# Minibinder variants against the S subunit of methylaspartate mutase

Target sequence: MKVVTGVVGNDIHVVANRLIELSLNARGFEVFNLGVNTYLEEFFDAVVETGADILLISSLNGEAEGWSREIKLLKSKYKNLDNLVMMIGGNLVVGSADAETIIPKYKNYGFDLVFHQVDLNTGLDTLEEFLKERNK

Starting binder: MRYKIHAELVEIDPSGNITYSGDESIEKDFPSEDAMLDFLRDQAEENKRLLRKLYNVSQVSIRQIGPNTFRLEAINEDTGNRIVFQISALRVN

Predicted complex (target, then binder):
């Protein structure tokens, strides 16, 4: 399966970005990594160009809500994305955050899988289980 | 005080060949030079933590190698590869 991934926003977390790529590769995904300092149109353009099955957005600077509100509208401008699995992970807000309020909010924005301050391996295990359920 | 922040990760095999390279720059405002230096140091410390999750590392060090530059180095014990993260700042107008 093909994954488009990157770190959204004004960001330089190059080590975290590398970790995500290597972890996806180790699980057998074909990874298209846009790097850091990536914006939403770049993600969707890459999904269309690659035919990716999964979009994995990392948000590591606590500023995710500003972009996430617009993602549903932006996605609607693209064709053939109905089957795209959309995942967001990282540190989605600054300060102490209540995961029980964050997860429903980001699912309402359009993400199938939402992970705030969750270990990468746990998040990727959940992704693989989600994909198994869809392929039944 | 506005700075251009550059971050770079390089992985080098025991023969000296670069096997991975990634970098990016952003511009960021800080209330002081000390706040900028704290930011650079904090990024290096967080990346030290991440490298330990990513690899079986040894010889891990963080050093300030210039007025506005920090370097994190480690060895991947499984491959012998040298891992170098460097973050620096340049004052902009």
């Amino acid at each position: 399966m093909k994954v488009v991934t990157g770190v959204v926003g004004n960001d330089i977390h190059v080590v975290a970005n590398r970790l995500i790529e290597l972890s996806l590769n180790a699980r057998g995904f074909e990874v298209f990594n846009l790097g850091v300092n990536t914006y939403l149109e770049e993600f969707f353009d890459a999904v269309v160009e690659t035919g990716a099955d999964i979009l994995l957005i990392s948000s590591l600077n606590g500023e995710a809500e500003g972009w996430s509100r617009e993602i549903k509208l932006l996605k609607s401008k693209y064709k053939n994305l109905d089957n795209l699995v959309m995942m967001i992970g990282g540190n989605l807000v600054v300060g102490s955050a209540d995961a029980e309020t964050i997860i429903p909010k980001y699912k309402n924005y359009g993400f199938d899988l939402v992970f705030h301050q969750v270990d990468l391996n746990t998040g990727l295990d959940t992704l693989e289980e989600f994909l198994k359920e869809r392929n039944k | 005080m506005r700075y251009k922040i550059h971050a770079e990760l390089v992985e080098i095999d025991p023969s000296g060949n670069i096997t991975y390279s990634g970098d990016e720059s952003i511009e960021k405002d800080f209330p002081s030079e000390d706040a900028m230096l704290d930011f650079l140091r904090d990024q290096a410390e967080e990346n030290k933590r991440l490298l330990r999750k990513l690899y079986n590392v040894s010889q891990v060090s963080i050093r300030q190698i210039g007025p506005n530059t920090f370097r994190l180095e480690a060895i991947n014990e499984d491959t012998g590869n040298r891992i170098v993260f460097q973050i620096s700042a340049l004052r902009v107008n």

Every structure and outcome here comes from computation, with nothing measured in the lab.

## The strands facing the target's Ile12 and Arg18

The first design carries I26R on binder strand 2, where Ile26 rests against the target's loop residues Asn10, Asp11 and Ile12. Its predicted affinity trails far behind that of the start, which remains the working design. The model cannot place the variant reliably, but a long, charged side chain is plausibly a poor substitute for a compact hydrophobic one.

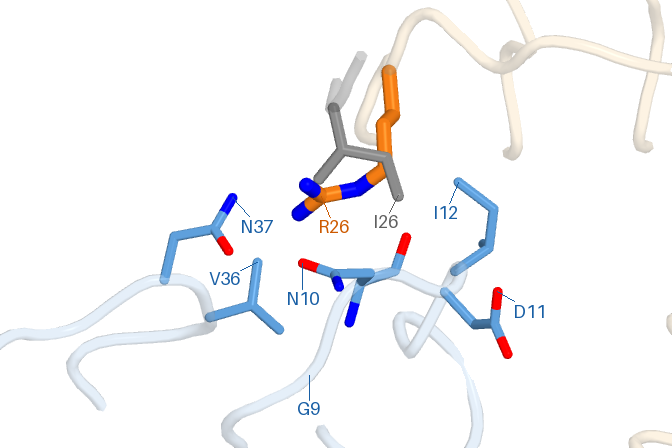
I26R near target residues Gly9 to Ile12, Val36 and Asn37, with the old side chain gray, the new one orange and the target blue. Here and below, any dashes link polar atoms that lie close in one sampled model; the text counts only contacts that most of the models share.

Y20T, also on strand 2, replaces a tyrosine lying against the target's Arg18. Swap it in and the binder is predicted to end up much weaker. No dependable pose emerges; threonine may be too short to reach the arginine.

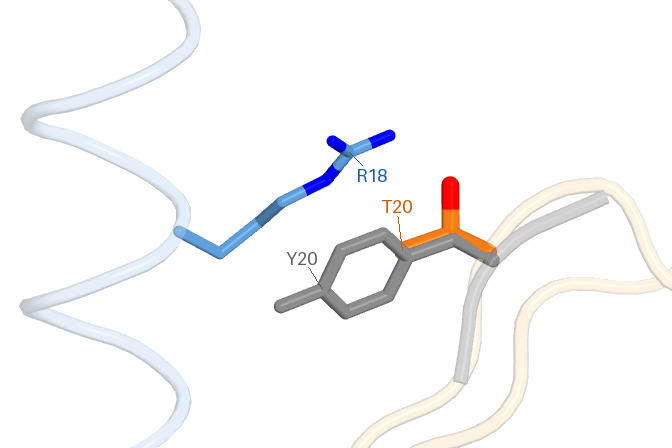
Y20T overlaid on the working design's pose, beside target Arg18.

A7F enlarges a strand 1 alanine that touches the target's Ile12. Per the model, it probably lowers affinity. The new contacts are uncertain, though a ring may not fit where a methyl group did.

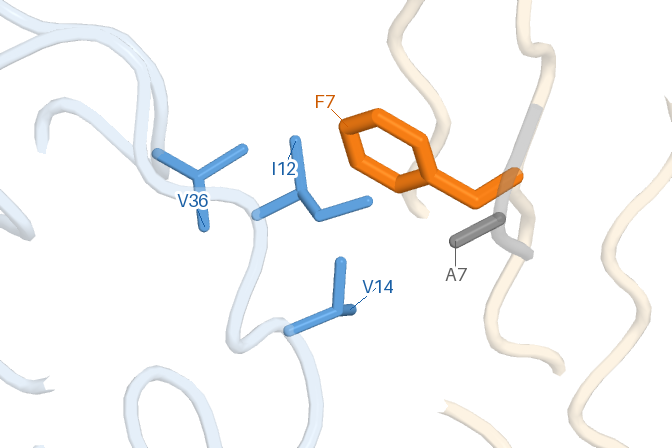
A7F with target Ile12, Val14 and Val36.

Y20E puts an acid in place of the binder ring that meets target Arg18. The computed affinity falls far below the working design's. A salt bridge is conceivable, but no settled pose supports one, suggesting that opposite charge cannot replace the ring's packing.

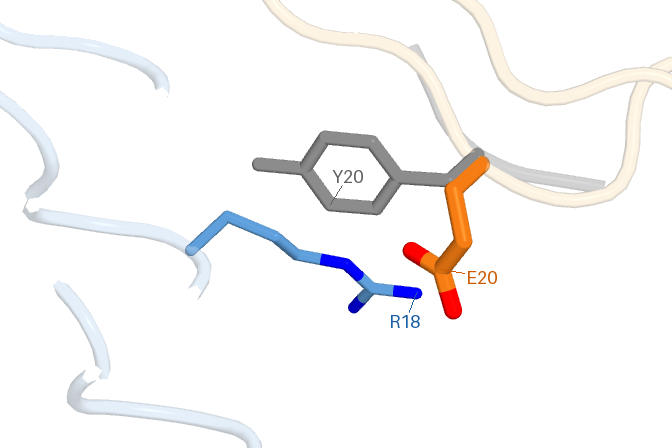
Y20E superimposed on the working design's pose, with target Arg18.

Y20F keeps the ring that contacts target Arg18 and removes only its hydroxyl. The modelled binder comes out weaker, though the loss is smaller than with threonine or glutamate. Ring and hydroxyl both seem to contribute, but the uncertain pose leaves the hydroxyl's role unexplained.

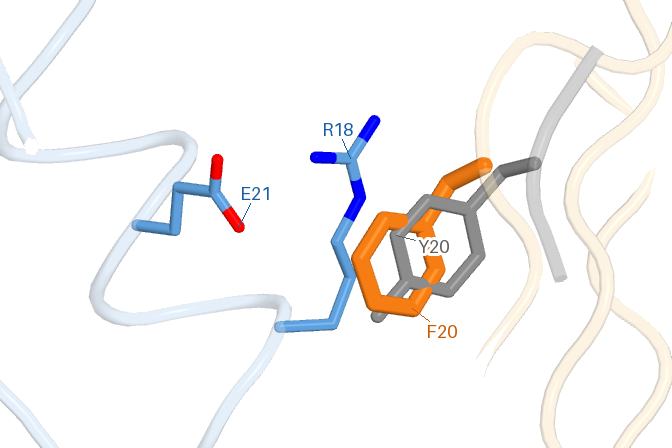
Y20F with target Arg18 and Glu21.

## Helix 1 and the strands around the target's Ile12 to Arg18

L51E alters a leucine in binder helix 1 that only grazes the target's Val15. The model suggests this reduces affinity. It offers no firm geometry, but a carboxylate could be costly to bury beside a hydrophobic patch.

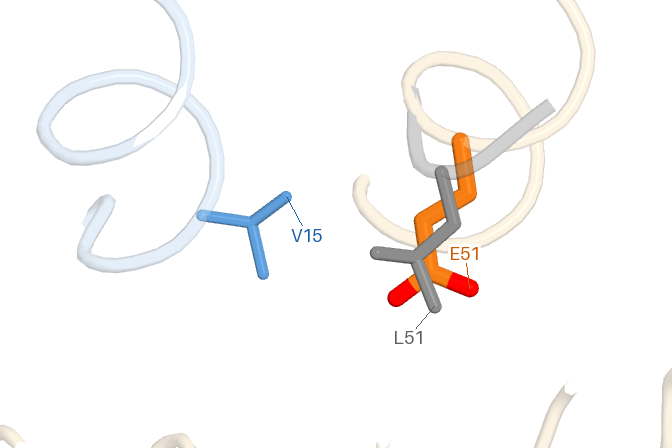
L51E beside target Val15.

E11Y replaces the strand 1 glutamate that forms a salt bridge with target Arg18. The expected affinity is far short of the working design's. Where the tyrosine would sit is unclear, and losing the charge pair is the likeliest cause.

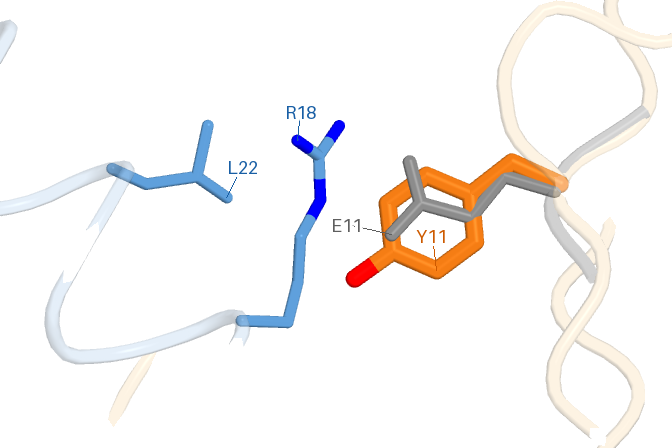
E11Y laid onto the working design's pose, with target Arg18 and Leu22.

I26M puts a flexible hydrophobic residue where the binder's isoleucine meets target Asn10, Asp11 and Ile12. With it, the binder is predicted to be much weaker and has no reliable pose. Since methionine and arginine both fare badly, isoleucine's branched shape probably matters beyond hydrophobicity alone.

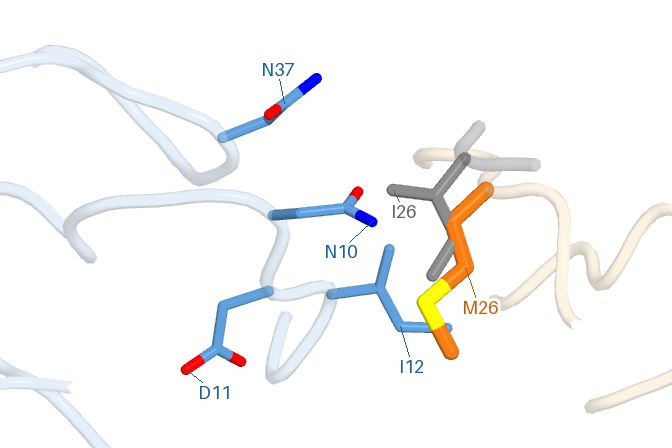
I26M with target Asn10, Asp11, Ile12 and Asn37.

L9W enlarges a strand 1 leucine nestled against the target's Val15 and Arg18. Per the model, affinity probably drops sharply. The new arrangement is unresolved, but an indole may be too bulky to fit against the target helix.

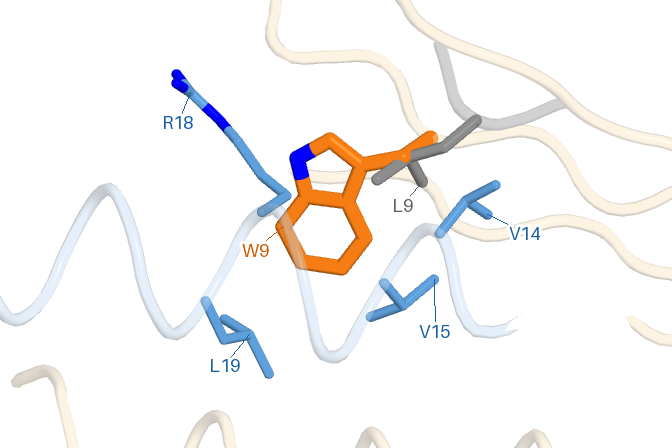
L9W among target Val14, Val15, Arg18 and Leu19.

E24F replaces a strand 2 glutamate that contacts target Ile12, Val36 and Asn37 and hydrogen-bonds to the last. The predicted affinity lags far behind the working design's. No trustworthy pose results, so crowding by the rigid ring is only a plausible reading.

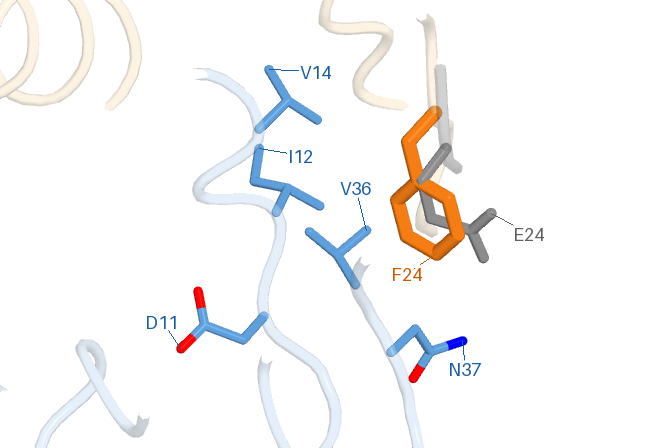
E24F with target Ile12, Val36 and Asn37.

L50I moves the branch point of a helix 1 side chain that sits against target Ala16. Make this swap and the modelled binder ends up weaker. Its contacts are uncertain; branching next to the backbone may suit the helix or the local packing less well.

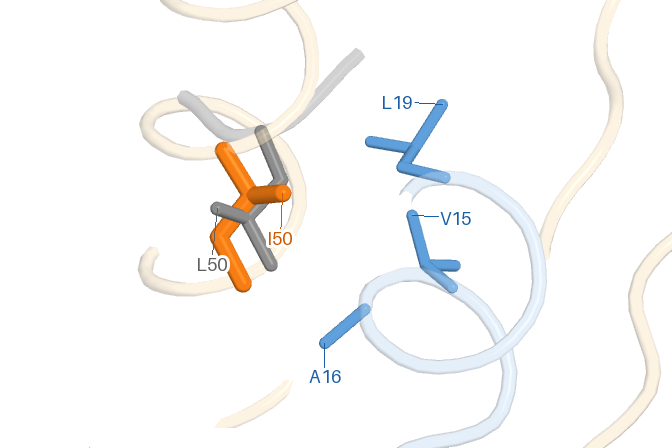
L50I with target Val15, Ala16 and Leu19.

## Along strand 2

Y20Q offers target Arg18 an amide in place of the binder's tyrosine. The model indicates a large loss of affinity and finds no convincing pose. As with threonine and glutamate, the arginine probably misses a flat aromatic surface.

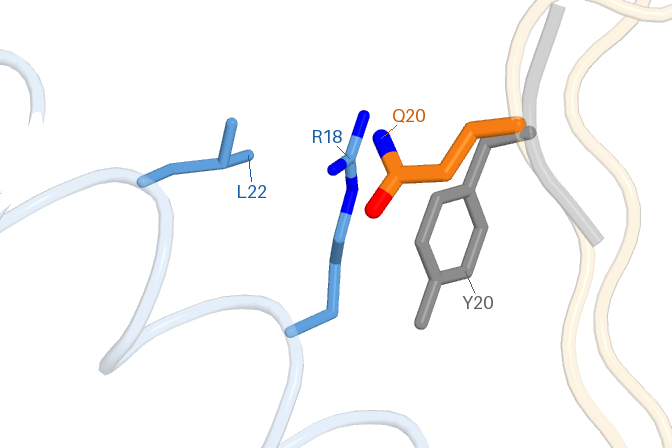
Y20Q overlaid on the working design's pose, with target Arg18 and Leu22.

E24G removes the binder side chain that touches target Ile12 and Val36 and hydrogen-bonds to Asn37. The predicted affinity far exceeds that of the start, and this becomes the working design. Gly24 only brushes those residues and target Val14, but the backbone of binder Ser25 now hydrogen-bonds to Asn37, and binder Lys53 gains a salt bridge to target Asp119. Clearing this space probably lets the strand settle against the target's loops, which also fits the poor showing of phenylalanine.

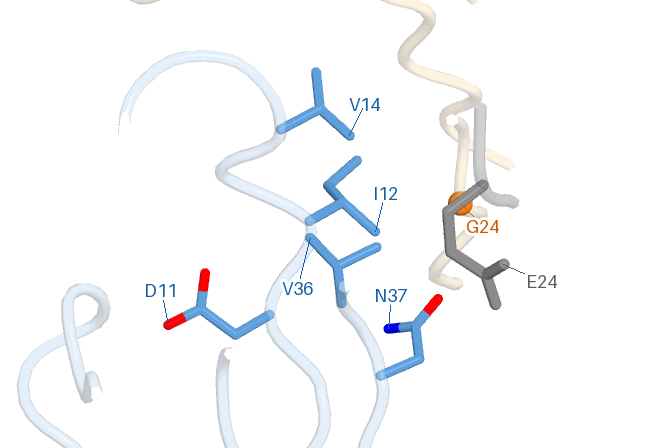
E24G with target Ile12, Val14, Val36 and Asn37.

G22S adds a small side chain where strand 2 lightly touches target Val14. Swap it in and the binder is expected to bind much like the working design, so it is not kept. The serine also just skims Val14, and a new hydrogen bond from binder Gln43 to target His13 brings no evident benefit.

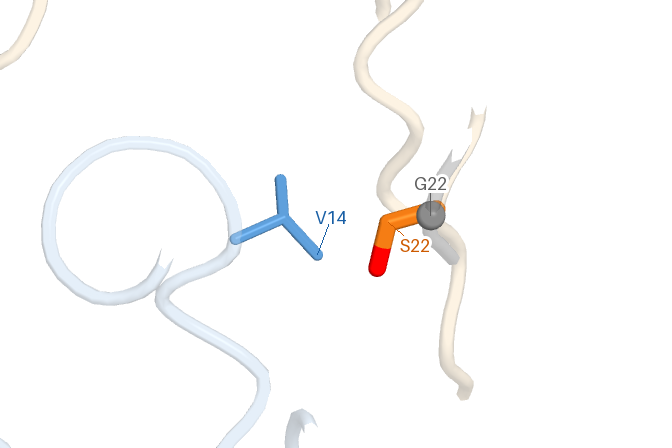
G22S beside target Val14.

## The rim of the interface

L54Y changes a leucine at the end of binder helix 1 that leans on target Leu19. Per the model, it probably boosts affinity, and it joins E24G in the working design. Tyr54 keeps the Leu19 contact, reaches target Leu120, and hydrogen-bonds to target Asp119 and the Leu120 backbone. The gain likely comes from a ring that preserves the packing while carrying a hydroxyl to a second segment of the target.

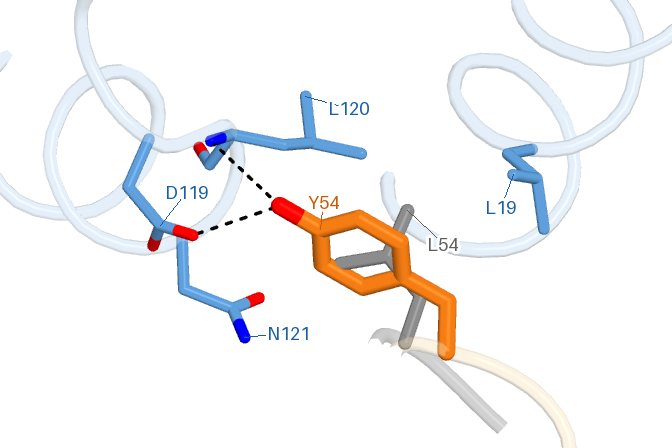
L54Y with target Leu19, Asp119, Leu120 and Asn121.

G22S returns on the E24G+L54Y background, again at the binder glycine that grazes target Val14. Its computed affinity roughly equals the working design's, and glycine stays. The contact remains marginal, presumably too slight to matter.

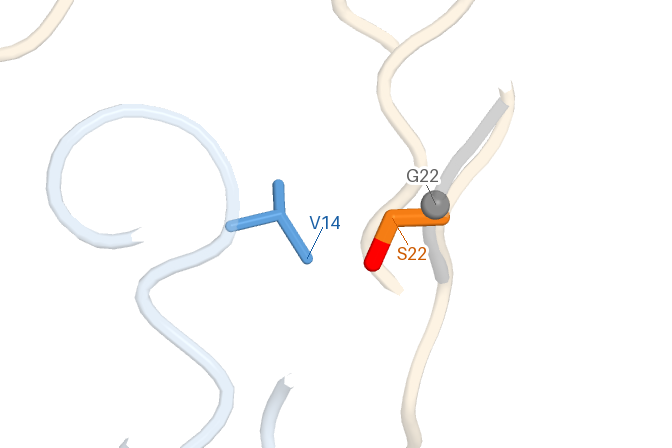
G22S in the Tyr54 background, beside target Val14.

Q59N shortens a binder loop residue that has no persistent contact with the target. The modelled binder ends up binding about as well as before, and the swap is left out. Asparagine makes no lasting contact either, which likely explains the indifference.

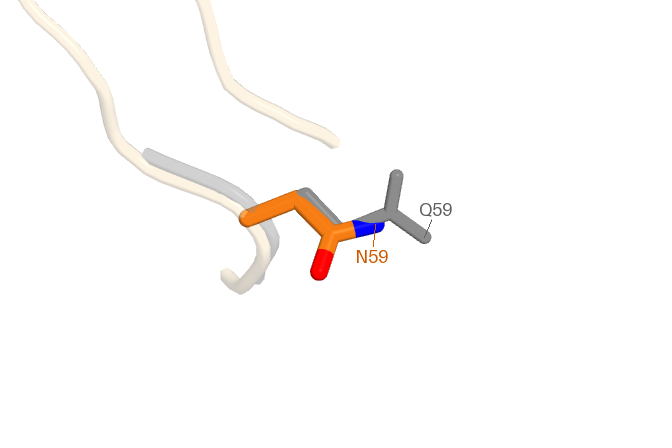
Q59N, with no target residue near enough to draw.

Y55L replaces a tyrosine in the loop after helix 1, which in the working design touches target Leu19 and Leu22. The model suggests higher affinity, and the swap is carried forward. Leu55 retains only the Leu19 contact, while binder Tyr54 now also packs against target Asp119. A smaller neighbour may let Tyr54 seat better, outweighing the lost Leu22 contact.

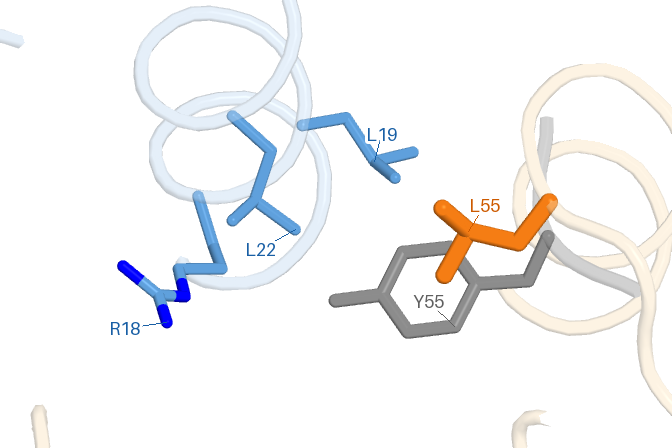
Y55L with target Arg18, Leu19 and Leu22.

## The interface as a whole

The best design is E24G+L54Y+Y55L, with a confidently modelled interface and a predicted affinity far above the start's.

Final binder: MRYKIHAELVEIDPSGNITYSGDGSIEKDFPSEDAMLDFLRDQAEENKRLLRKYLNVSQVSIRQIGPNTFRLEAINEDTGNRIVFQISALRVN

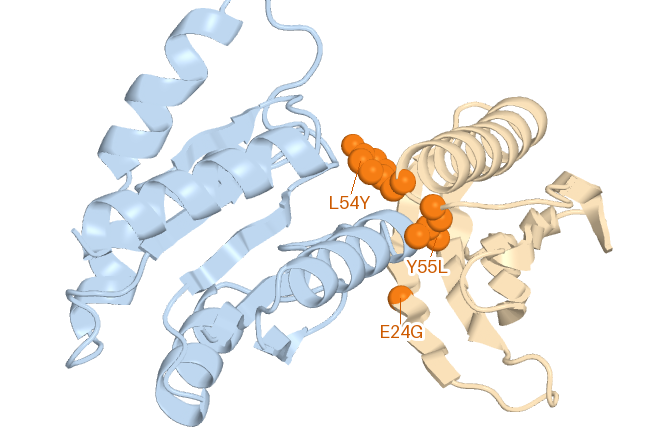
The final complex, with the target pale blue, the binder pale orange and the side chains that differ from the start as orange spheres.

The predictions favor a closely fitted, mostly hydrophobic surface over the target's Ile12, Val14 and Val15. The binder's Ile5, Ala7 and Ile26 cover Ile12, its Leu9 and Phe85 meet both valines, and its Asn47 and Leu51 add to the packing at Val15. Among the residues tried, binder position 7 prefers a small one, 26 isoleucine, and 9, 50 and 51 leucine. The target's Arg18 is best served by an acid at binder position 11 together with tyrosine at 20.

They also favor glycine at binder position 24, with the neighbouring backbone bonding to target Asn37. Around the target's Leu19, Asp119 and Leu120, the preferred arrangement is a hydrogen-bonding tyrosine at binder position 54, flanked by the Lys53 salt bridge and a leucine at 55. The changes to avoid in the binder, by these predictions, are large rings at 7, 9 or 24, charge at 26 or 51, reshaped side chains at 26 or 50, and loss of Glu11 or Tyr20.